Antibody Fv variants against a bacterial sugar phosphate isomerase/epimerase

The target is a bacterial sugar phosphate isomerase/epimerase: MPKRKQMLHILKTPTDDLQRTFMYALSLGYSCLQIPLFEMEGEAPDYDELIDLIFDFDEVICWW

The starting Fv, numbered sequentially along each chain: VH: QVQLQQSGPRLVRPSQTLSLTCAISGDSSSLGYYPWSWIRQSPSRGLEWLGRTGAYFPWRNDYAVSVKSRITVNPDTSRNQFTLQLNSVTPEDTALYYCARPGFPIVALGIWGQGTLVTVSS VL: QSALTQPASVSGSPGQSITISCTGTSSDFGGRLYVSWYQQHPDKAPKVLLYERRPRPSGVSSRFSGSKSGNTASLTISGLQAEDQADYHCSSLDDDFLVVFGGGTKLTVL

Computed backbone of the complex, before any changes:
Amino acid sequence: MPKRKQMLHILKTPTDDLQRTFMYALSLGYSCLQIPLFEMEGEAPDYDELIDLIFDFDEVICWW
Amino acid sequence: QVQLQQSGPRLVRPSQTLSLTCAISGDSSSLGYYPWSWIRQSPSRGLEWLGRTGAYFPWRNDYAVSVKSRITVNPDTSRNQFTLQLNSVTPEDTALYYCARPGFPIVALGIWGQGTLVTVSS
Amino acid sequence: QSALTQPASVSGSPGQSITISCTGTSSDFGGRLYVSWYQQHPDKAPKVLLYERRPRPSGVSSRFSGSKSGNTASLTISGLQAEDQADYHCSSLDDDFLVVFGGGTKLTVL
């Protein structure tokens, strides 16, 4: 079964309407995950795990 | 810290709509950035993921194939809660319903509500 | 849709090691074997024990470890204790990042 390309969105800050419009357009045809880093500071992010995730995706986009 | 409190009716009649609410409180409780899920559990089928709200783009609401034609999951940012609506229920929809949110990393459901047992019966 | 396959039950004596398997298709794992394990005691919500890229979340005993090979993930519990008696569920993200659960495994500590 052919699978769609996979895109990871990393959010360093809350997004605005323009960024969300671009995120939507860039995501067409992709299976996507979103990581809201700014919400996760209290959860002590494991950046080694984030790096592992980054290398699992076809495209990675960071928003700030 | 983050807590999920569920509410909704415990008895629903066949052909009606099952509606459940999950209220979010505590630190890092922003509704709009996490994919908030509904899961149900029954003796015959075990845990069954039903669907989730989209976070802000690129995520959209996603639903399990088995319920996709009958389910809606809606955020309500003004009340910091999200809802499950499951239409045209039958006794096979009797289950313990949970809401949940991923933790870090976002591949596992780290935070769960307390569960709501819903019985569908005449 | 596909459910991940787990044994219905497993048993062991205190101090022993036991292993619970979780098998799916490549599509069930999204080609990368993203597997999470949950422990569920009676009348409680599931609690995450492990997720794939970390040995364990904060507060989870080092006696719990995960491994993977091909389309099979395994949860190993070493030094089995009475409080480990519970249901264990695996889950993954498929090719479209939809969540898939296994059928669950009842662990009995003898």

All structures here are computed rather than measured, so read every effect on binding as a prediction.

1. The first variant combines heavy-chain Y33→H with light-chain R54→Y and D96→G. In the starting template, Y33 lies against target L11, P14, P36 and F38 and hydrogen-bonds to T15 and Q34, while R54 and D96 form salt bridges with target D46 and R4, respectively. Predicted binding is weaker than the template's, so the substitutions are dropped. The model cannot place this variant reliably on the target. Shrinking a well-packed ring and removing two charge pairs could each contribute.

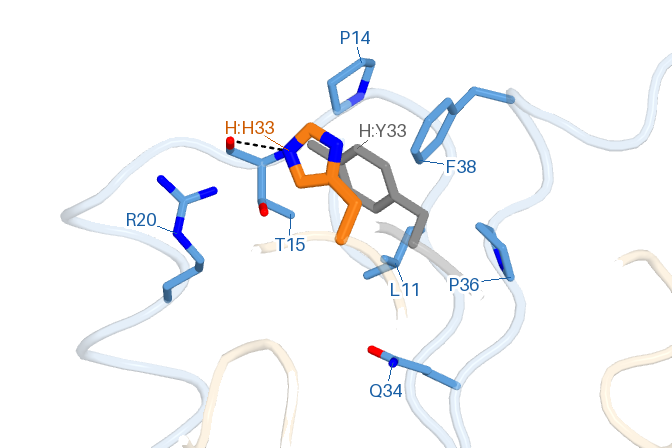
Heavy-chain Y33→H near target L11, P14, P36 and F38, with the old side chain gray, the new one orange and target residues blue. Here and below, any dashes link polar atoms that lie close in one sampled model; some don't hold up in repeat predictions, and the text doesn't count them.

2. Next come heavy-chain P105→Q and light-chain R32→H and L93→V. P105 rests on target E49, R32 hydrogen-bonds to target Q6, and L93 grazes target L33. The variant is expected to roughly match the template, which stays. H32 keeps the Q6 bond and adds one to the backbone of target D56, while Q105 and V93 make no lasting contact. Heavy-chain R101 loses its salt bridge to target E43, so gains and losses may cancel.

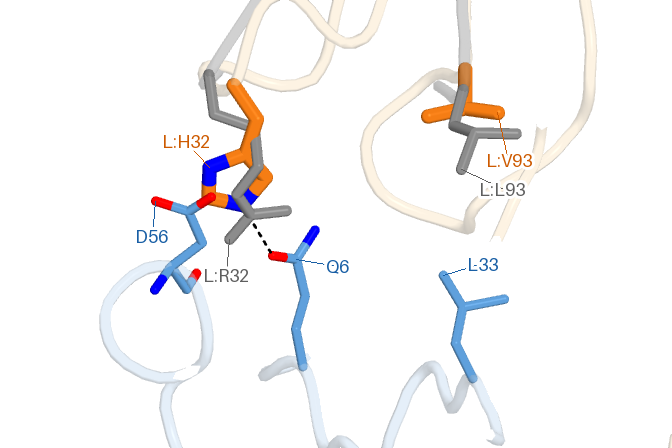
Light-chain R32→H and L93→V with target Q6, L33 and D56.

3. Heavy-chain R60→Y replaces a CDR-H2 arginine that only brushes target Y24 and L28. Modelled binding rises sharply, and this becomes the template. Y60 lies against target strand residues C32 and Q34 and hydrogen-bonds to Q34, and heavy-chain Y33, F57 and W59 gain packing too. The likely reason is that a flat ring with a hydroxyl suits this uncharged patch better than a flexible cation.

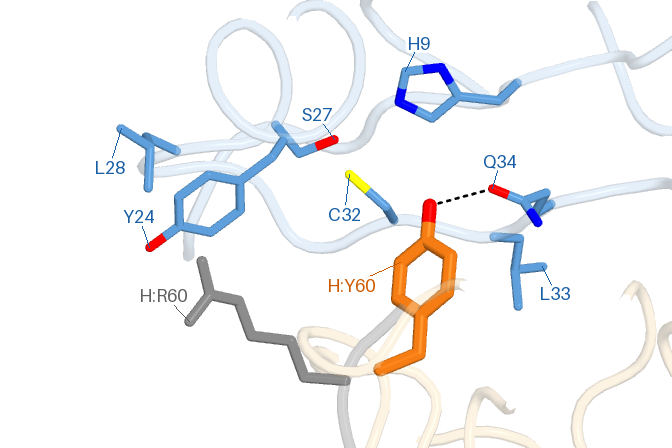
Heavy-chain R60→Y with target Y24, L28, C32 and Q34.

4. This variant carries heavy-chain F57→Y and Y60→R plus light-chain P55→S. F57 contacts target L11, R20, M23 and Q34, Y60 holds target C32 and Q34, and P55 is just within reach of target D46. The predicted change in binding is a decrease, so the template stands. Y57 makes only glancing contacts and R60 has no stable partner, although S55 hydrogen-bonds to target E49. That polar gain probably cannot repay the lost aromatic packing.

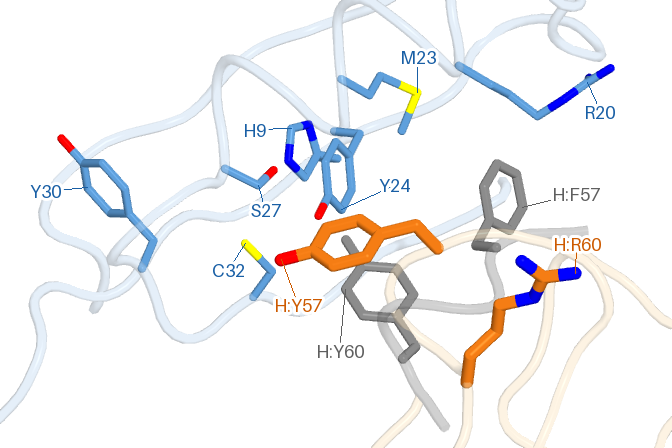
Heavy-chain F57→Y and Y60→R with target R20, M23, Y24 and C32.

5. Heavy-chain A108→D alters a CDR-H3 residue with no consistent target contact. Taken on its own, it appears to favor binding in the model, and D108 joins the template. The aspartate makes no consistent contact either, so the contacts do not explain the gain.

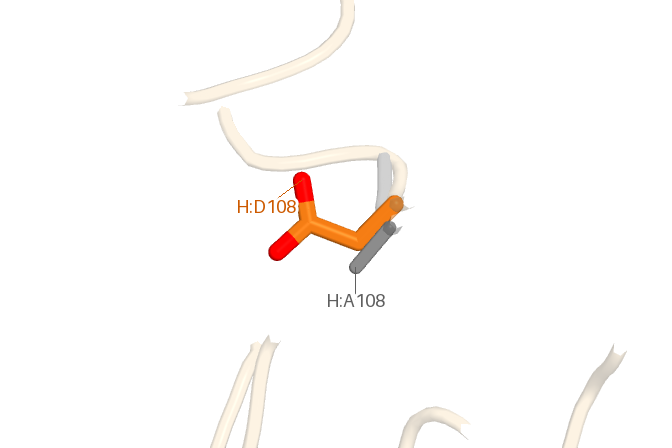
Heavy-chain A108→D, with no target residue close enough to draw.

6. Heavy-chain Y33→L and P105→R are paired with light-chain F97→L. Y33 sits among target L11, P14, T15, P36 and F38, P105 now rests on target L53, and F97 covers target Q6, S31, C32, L33 and F57. The computed outcome is a large decline, and the template is kept. The pose shifts: heavy-chain L33 retains only F38 from its packing partners, light-chain L97 loses target L33, and R105 forms salt bridges with target D46 and E49. The new charge pairs seem a poor trade for nonpolar packing, though no single substitution can be blamed.

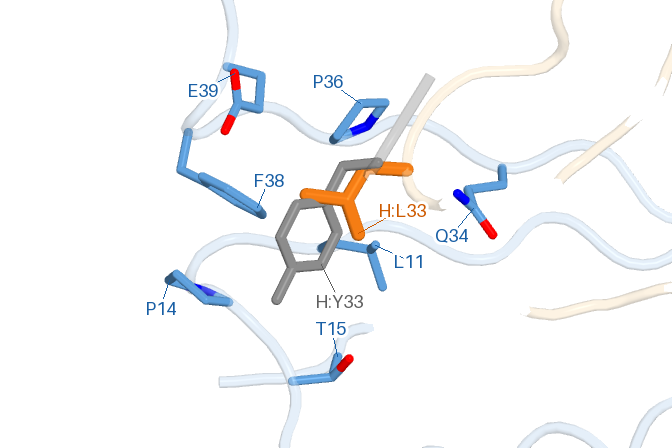
Heavy-chain Y33→L with target L11, P14, T15, P36 and F38.

7. Heavy-chain P105→V changes only the CDR-H3 proline lying against target L53. Predicted binding is far weaker than that of the template, which keeps its proline. V105 merely skims target M40, E49 and L53, and heavy-chain R101 loses its bridge to target E43, although heavy-chain I106 gains packing. Glutamine is tolerated here in variant 2, in a different background, so the trouble may be how a beta-branched residue fits this loop more than a strict need for proline.

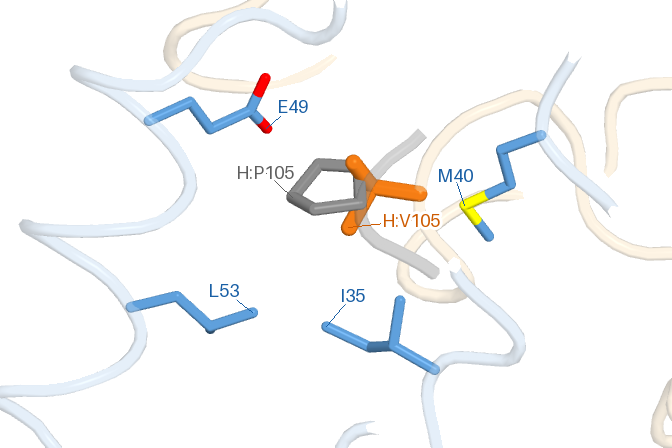
Heavy-chain P105→V with target I35, M40, E49 and L53.

8. Here heavy-chain V107→L accompanies light-chain E52→L and R53→L. V107 touches target L53, E52 sits near the like-charged target E49, and R53 has no regular partner. The template is expected to remain by far the better binder and is retained. L107 moves to target L33, and L52 hardly reaches E49. The leucine at light-chain 53 contacts target E49 and L50 and makes backbone hydrogen bonds to D46 and E49. Losing the valine's contact may matter, but these otherwise reasonable contacts do not explain so large a drop.

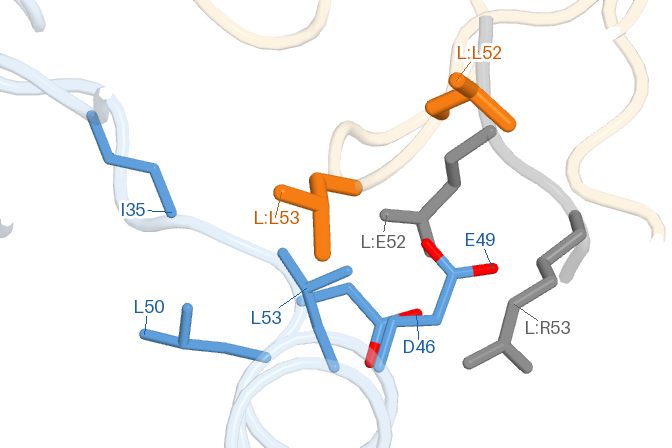
Light-chain R53→L and E52→L near target D46, E49 and L50, with the old binder laid onto the new pose.

9. Heavy-chain Y34→F removes the hydroxyl from a CDR-H1 residue that lies on target P36, E39 and M40 and hydrogen-bonds to E43 and the E39 backbone. Modelled binding stays about level, and the template is unchanged. F34 keeps the packing without either bond, which suggests that the ring does most of the work.

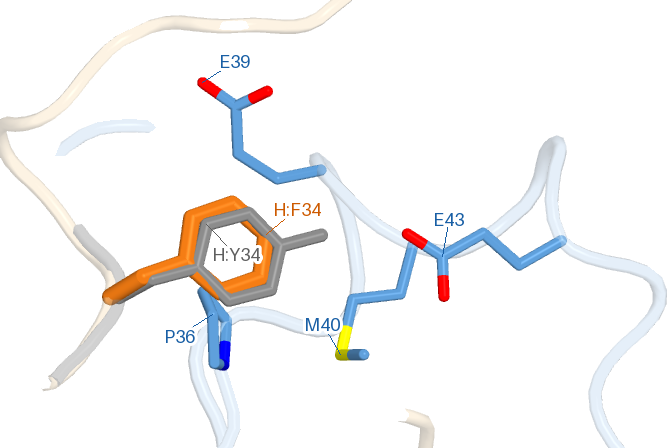
Heavy-chain Y34→F with target P36, E39, M40 and E43.

10. Heavy-chain G103→A and P105→V come with light-chain R54→T. G103 grazes target M40 and E43, P105 meets target L53, and R54 lies along target D48 and E49 with a salt bridge to D52. The predicted change is a large decrease, so none is carried forward. A103 and V105 make only marginal contact, and T54 hydrogen-bonds to target E49 in place of the salt bridge. Since P105→V is costly alone, it could account for this result, leaving the other two unresolved.

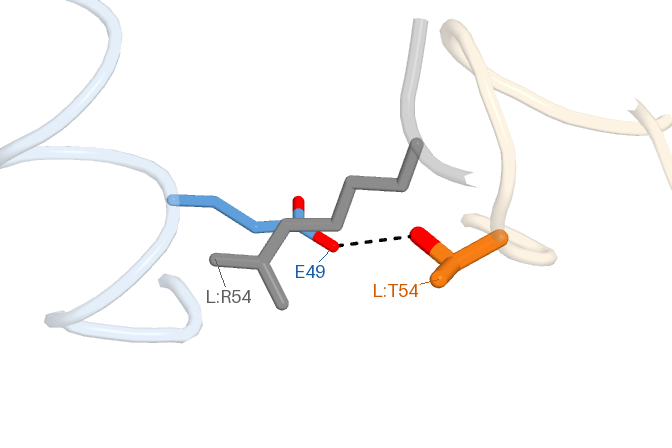
Light-chain R54→T beside target E49, with the old binder laid onto the new pose.

11. This variant combines heavy-chain Y34→F and W59→M with light-chain Y34→L. Heavy-chain Y34 contacts target P36, E39, M40 and E43, W59 lies on target helix residues R20, M23 and Y24, and light-chain Y34 has no lasting contact. Together they appear to favor binding in the model, and all three enter the template. F34 keeps its packing, M59 shifts to target Y24 and S27, light-chain L34 brushes target L53, and heavy-chain I106 gains target L33. Because Y34→F is neutral alone, the gain presumably comes from one of the others or from the combination.

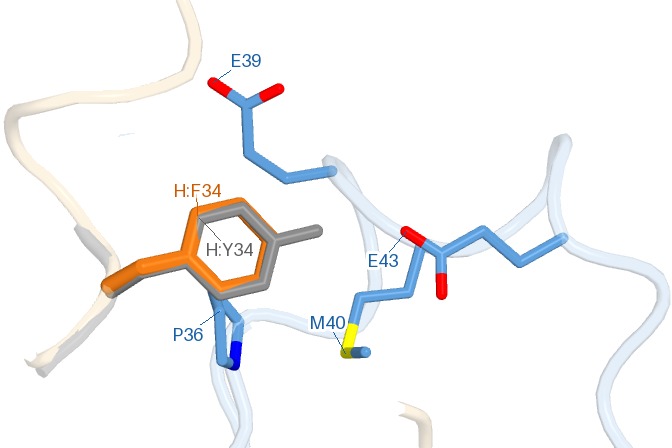
Heavy-chain Y34→F beside target P36, E39, M40 and E43.

12. Heavy-chain F104→Y adds a hydroxyl to a CDR-H3 ring nestled among target L37, M40, P45 and L50. The computed outcome is a steep decline, and F104 stays. Y104 hydrogen-bonds to target E43 and D46 but loses L37 and L50, while heavy-chain I106 comes off target P36 and M40. This greasy pocket probably cannot accommodate the hydroxyl, so the ring is displaced.

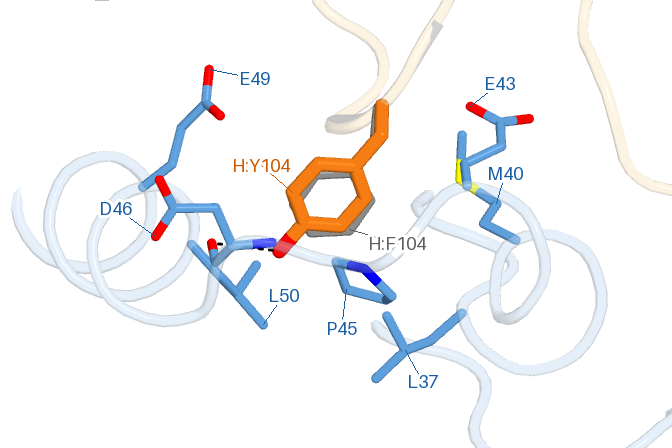
Heavy-chain F104→Y with target L37, M40, P45, D46 and L50.

13. Heavy-chain F57→Y, Y60→R and I106→T are made together. F57 touches target R20, M23 and Q34, Y60 holds target C32 and Q34, and I106 spans target L33, I35, P36 and M40. Predicted binding is far weaker than the template's, and the variant is set aside. Y57 keeps only M23, R60 scarcely reaches target Y24, and T106 keeps only I35. Each position becomes more polar and sheds packing, so all three may contribute.

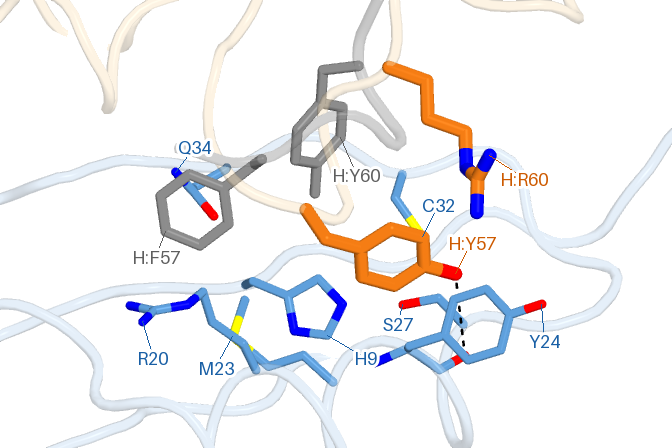
Heavy-chain F57→Y and Y60→R with target R20, M23, C32 and Q34.

14. Heavy-chain Y33→V replaces the ring that covers target L11, P14, T15, P36, F38 and E39 and hydrogen-bonds to R20 and the T15 backbone. The template is expected to be much the better binder and keeps Y33. V33 reaches only target P36, F38 and E39, and heavy-chain F57 and Y60 also lose packing. Valine is probably too short to span this site, consistent with leucine's reduced contacts in variant 6.

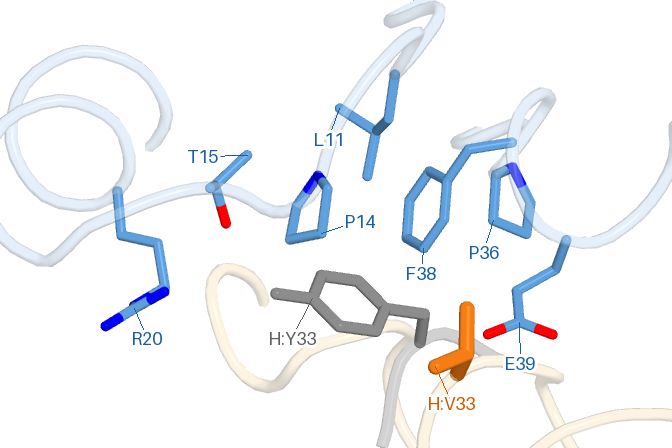
Heavy-chain Y33→V with target L11, P14, T15, R20, P36 and F38.

15. Heavy-chain Y60→R, now alone, exchanges the tyrosine on target C32 and Q34 for the starting arginine. Modelled binding drops sharply, so Y60 stays. R60 loses those contacts and sits near target R4, where repulsion may add to the cost of the lost packing. This mirrors variant 3.

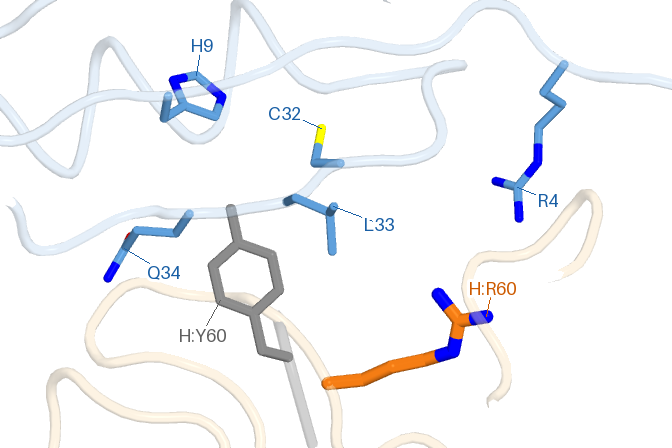
Heavy-chain Y60→R with target R4, C32 and Q34.

The best design overall is variant 11, carrying heavy-chain Y34→F, W59→M, R60→Y and A108→D with light-chain Y34→L. It is predicted to bind far better than the start, and its interface is modelled with confidence.

Its sequence is: VH: QVQLQQSGPRLVRPSQTLSLTCAISGDSSSLGYFPWSWIRQSPSRGLEWLGRTGAYFPMYNDYAVSVKSRITVNPDTSRNQFTLQLNSVTPEDTALYYCARPGFPIVDLGIWGQGTLVTVSS VL: QSALTQPASVSGSPGQSITISCTGTSSDFGGRLLVSWYQQHPDKAPKVLLYERRPRPSGVSSRFSGSKSGNTASLTISGLQAEDQADYHCSSLDDDFLVVFGGGTKLTVL

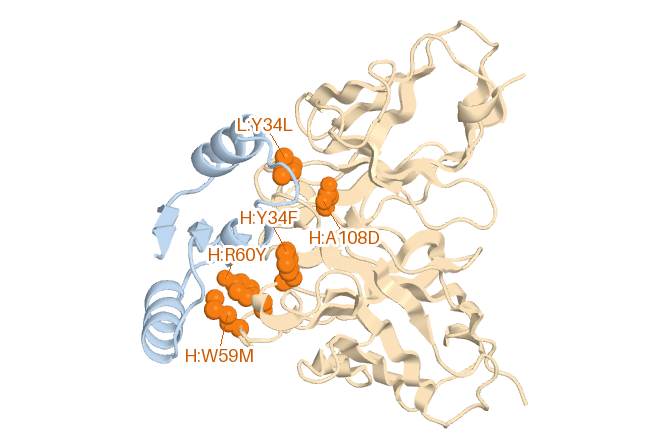
The whole final complex, with the target pale blue, the binder pale orange and side chains that differ from the start as orange spheres.

Against this target, the predictions favor an aromatic and nonpolar core supplied mostly by the heavy chain. Single substitutions give the clearest heavy-chain preferences: tyrosine at 33 to reach from target P14 to F38, tyrosine at 60 on target C32 and Q34, phenylalanine at 104 in the pocket between target L37 and L50, and proline over valine at 105. Aspartate is favored at heavy-chain 108 for no evident reason, and the ring at heavy-chain 34 can do without its hydroxyl.

With less direct support, the models favor nonpolar packing from heavy-chain F57, I106 and V107 and light-chain F97. Around these, heavy-chain R101 and light-chain R54 and R56 pair with target E43, D52 and E49, respectively. The predictions argue against a small side chain at heavy-chain 33, arginine at 60, a hydroxyl at 104 and valine at 105, and more broadly against giving up close packing for extra hydrogen bonds or salt bridges.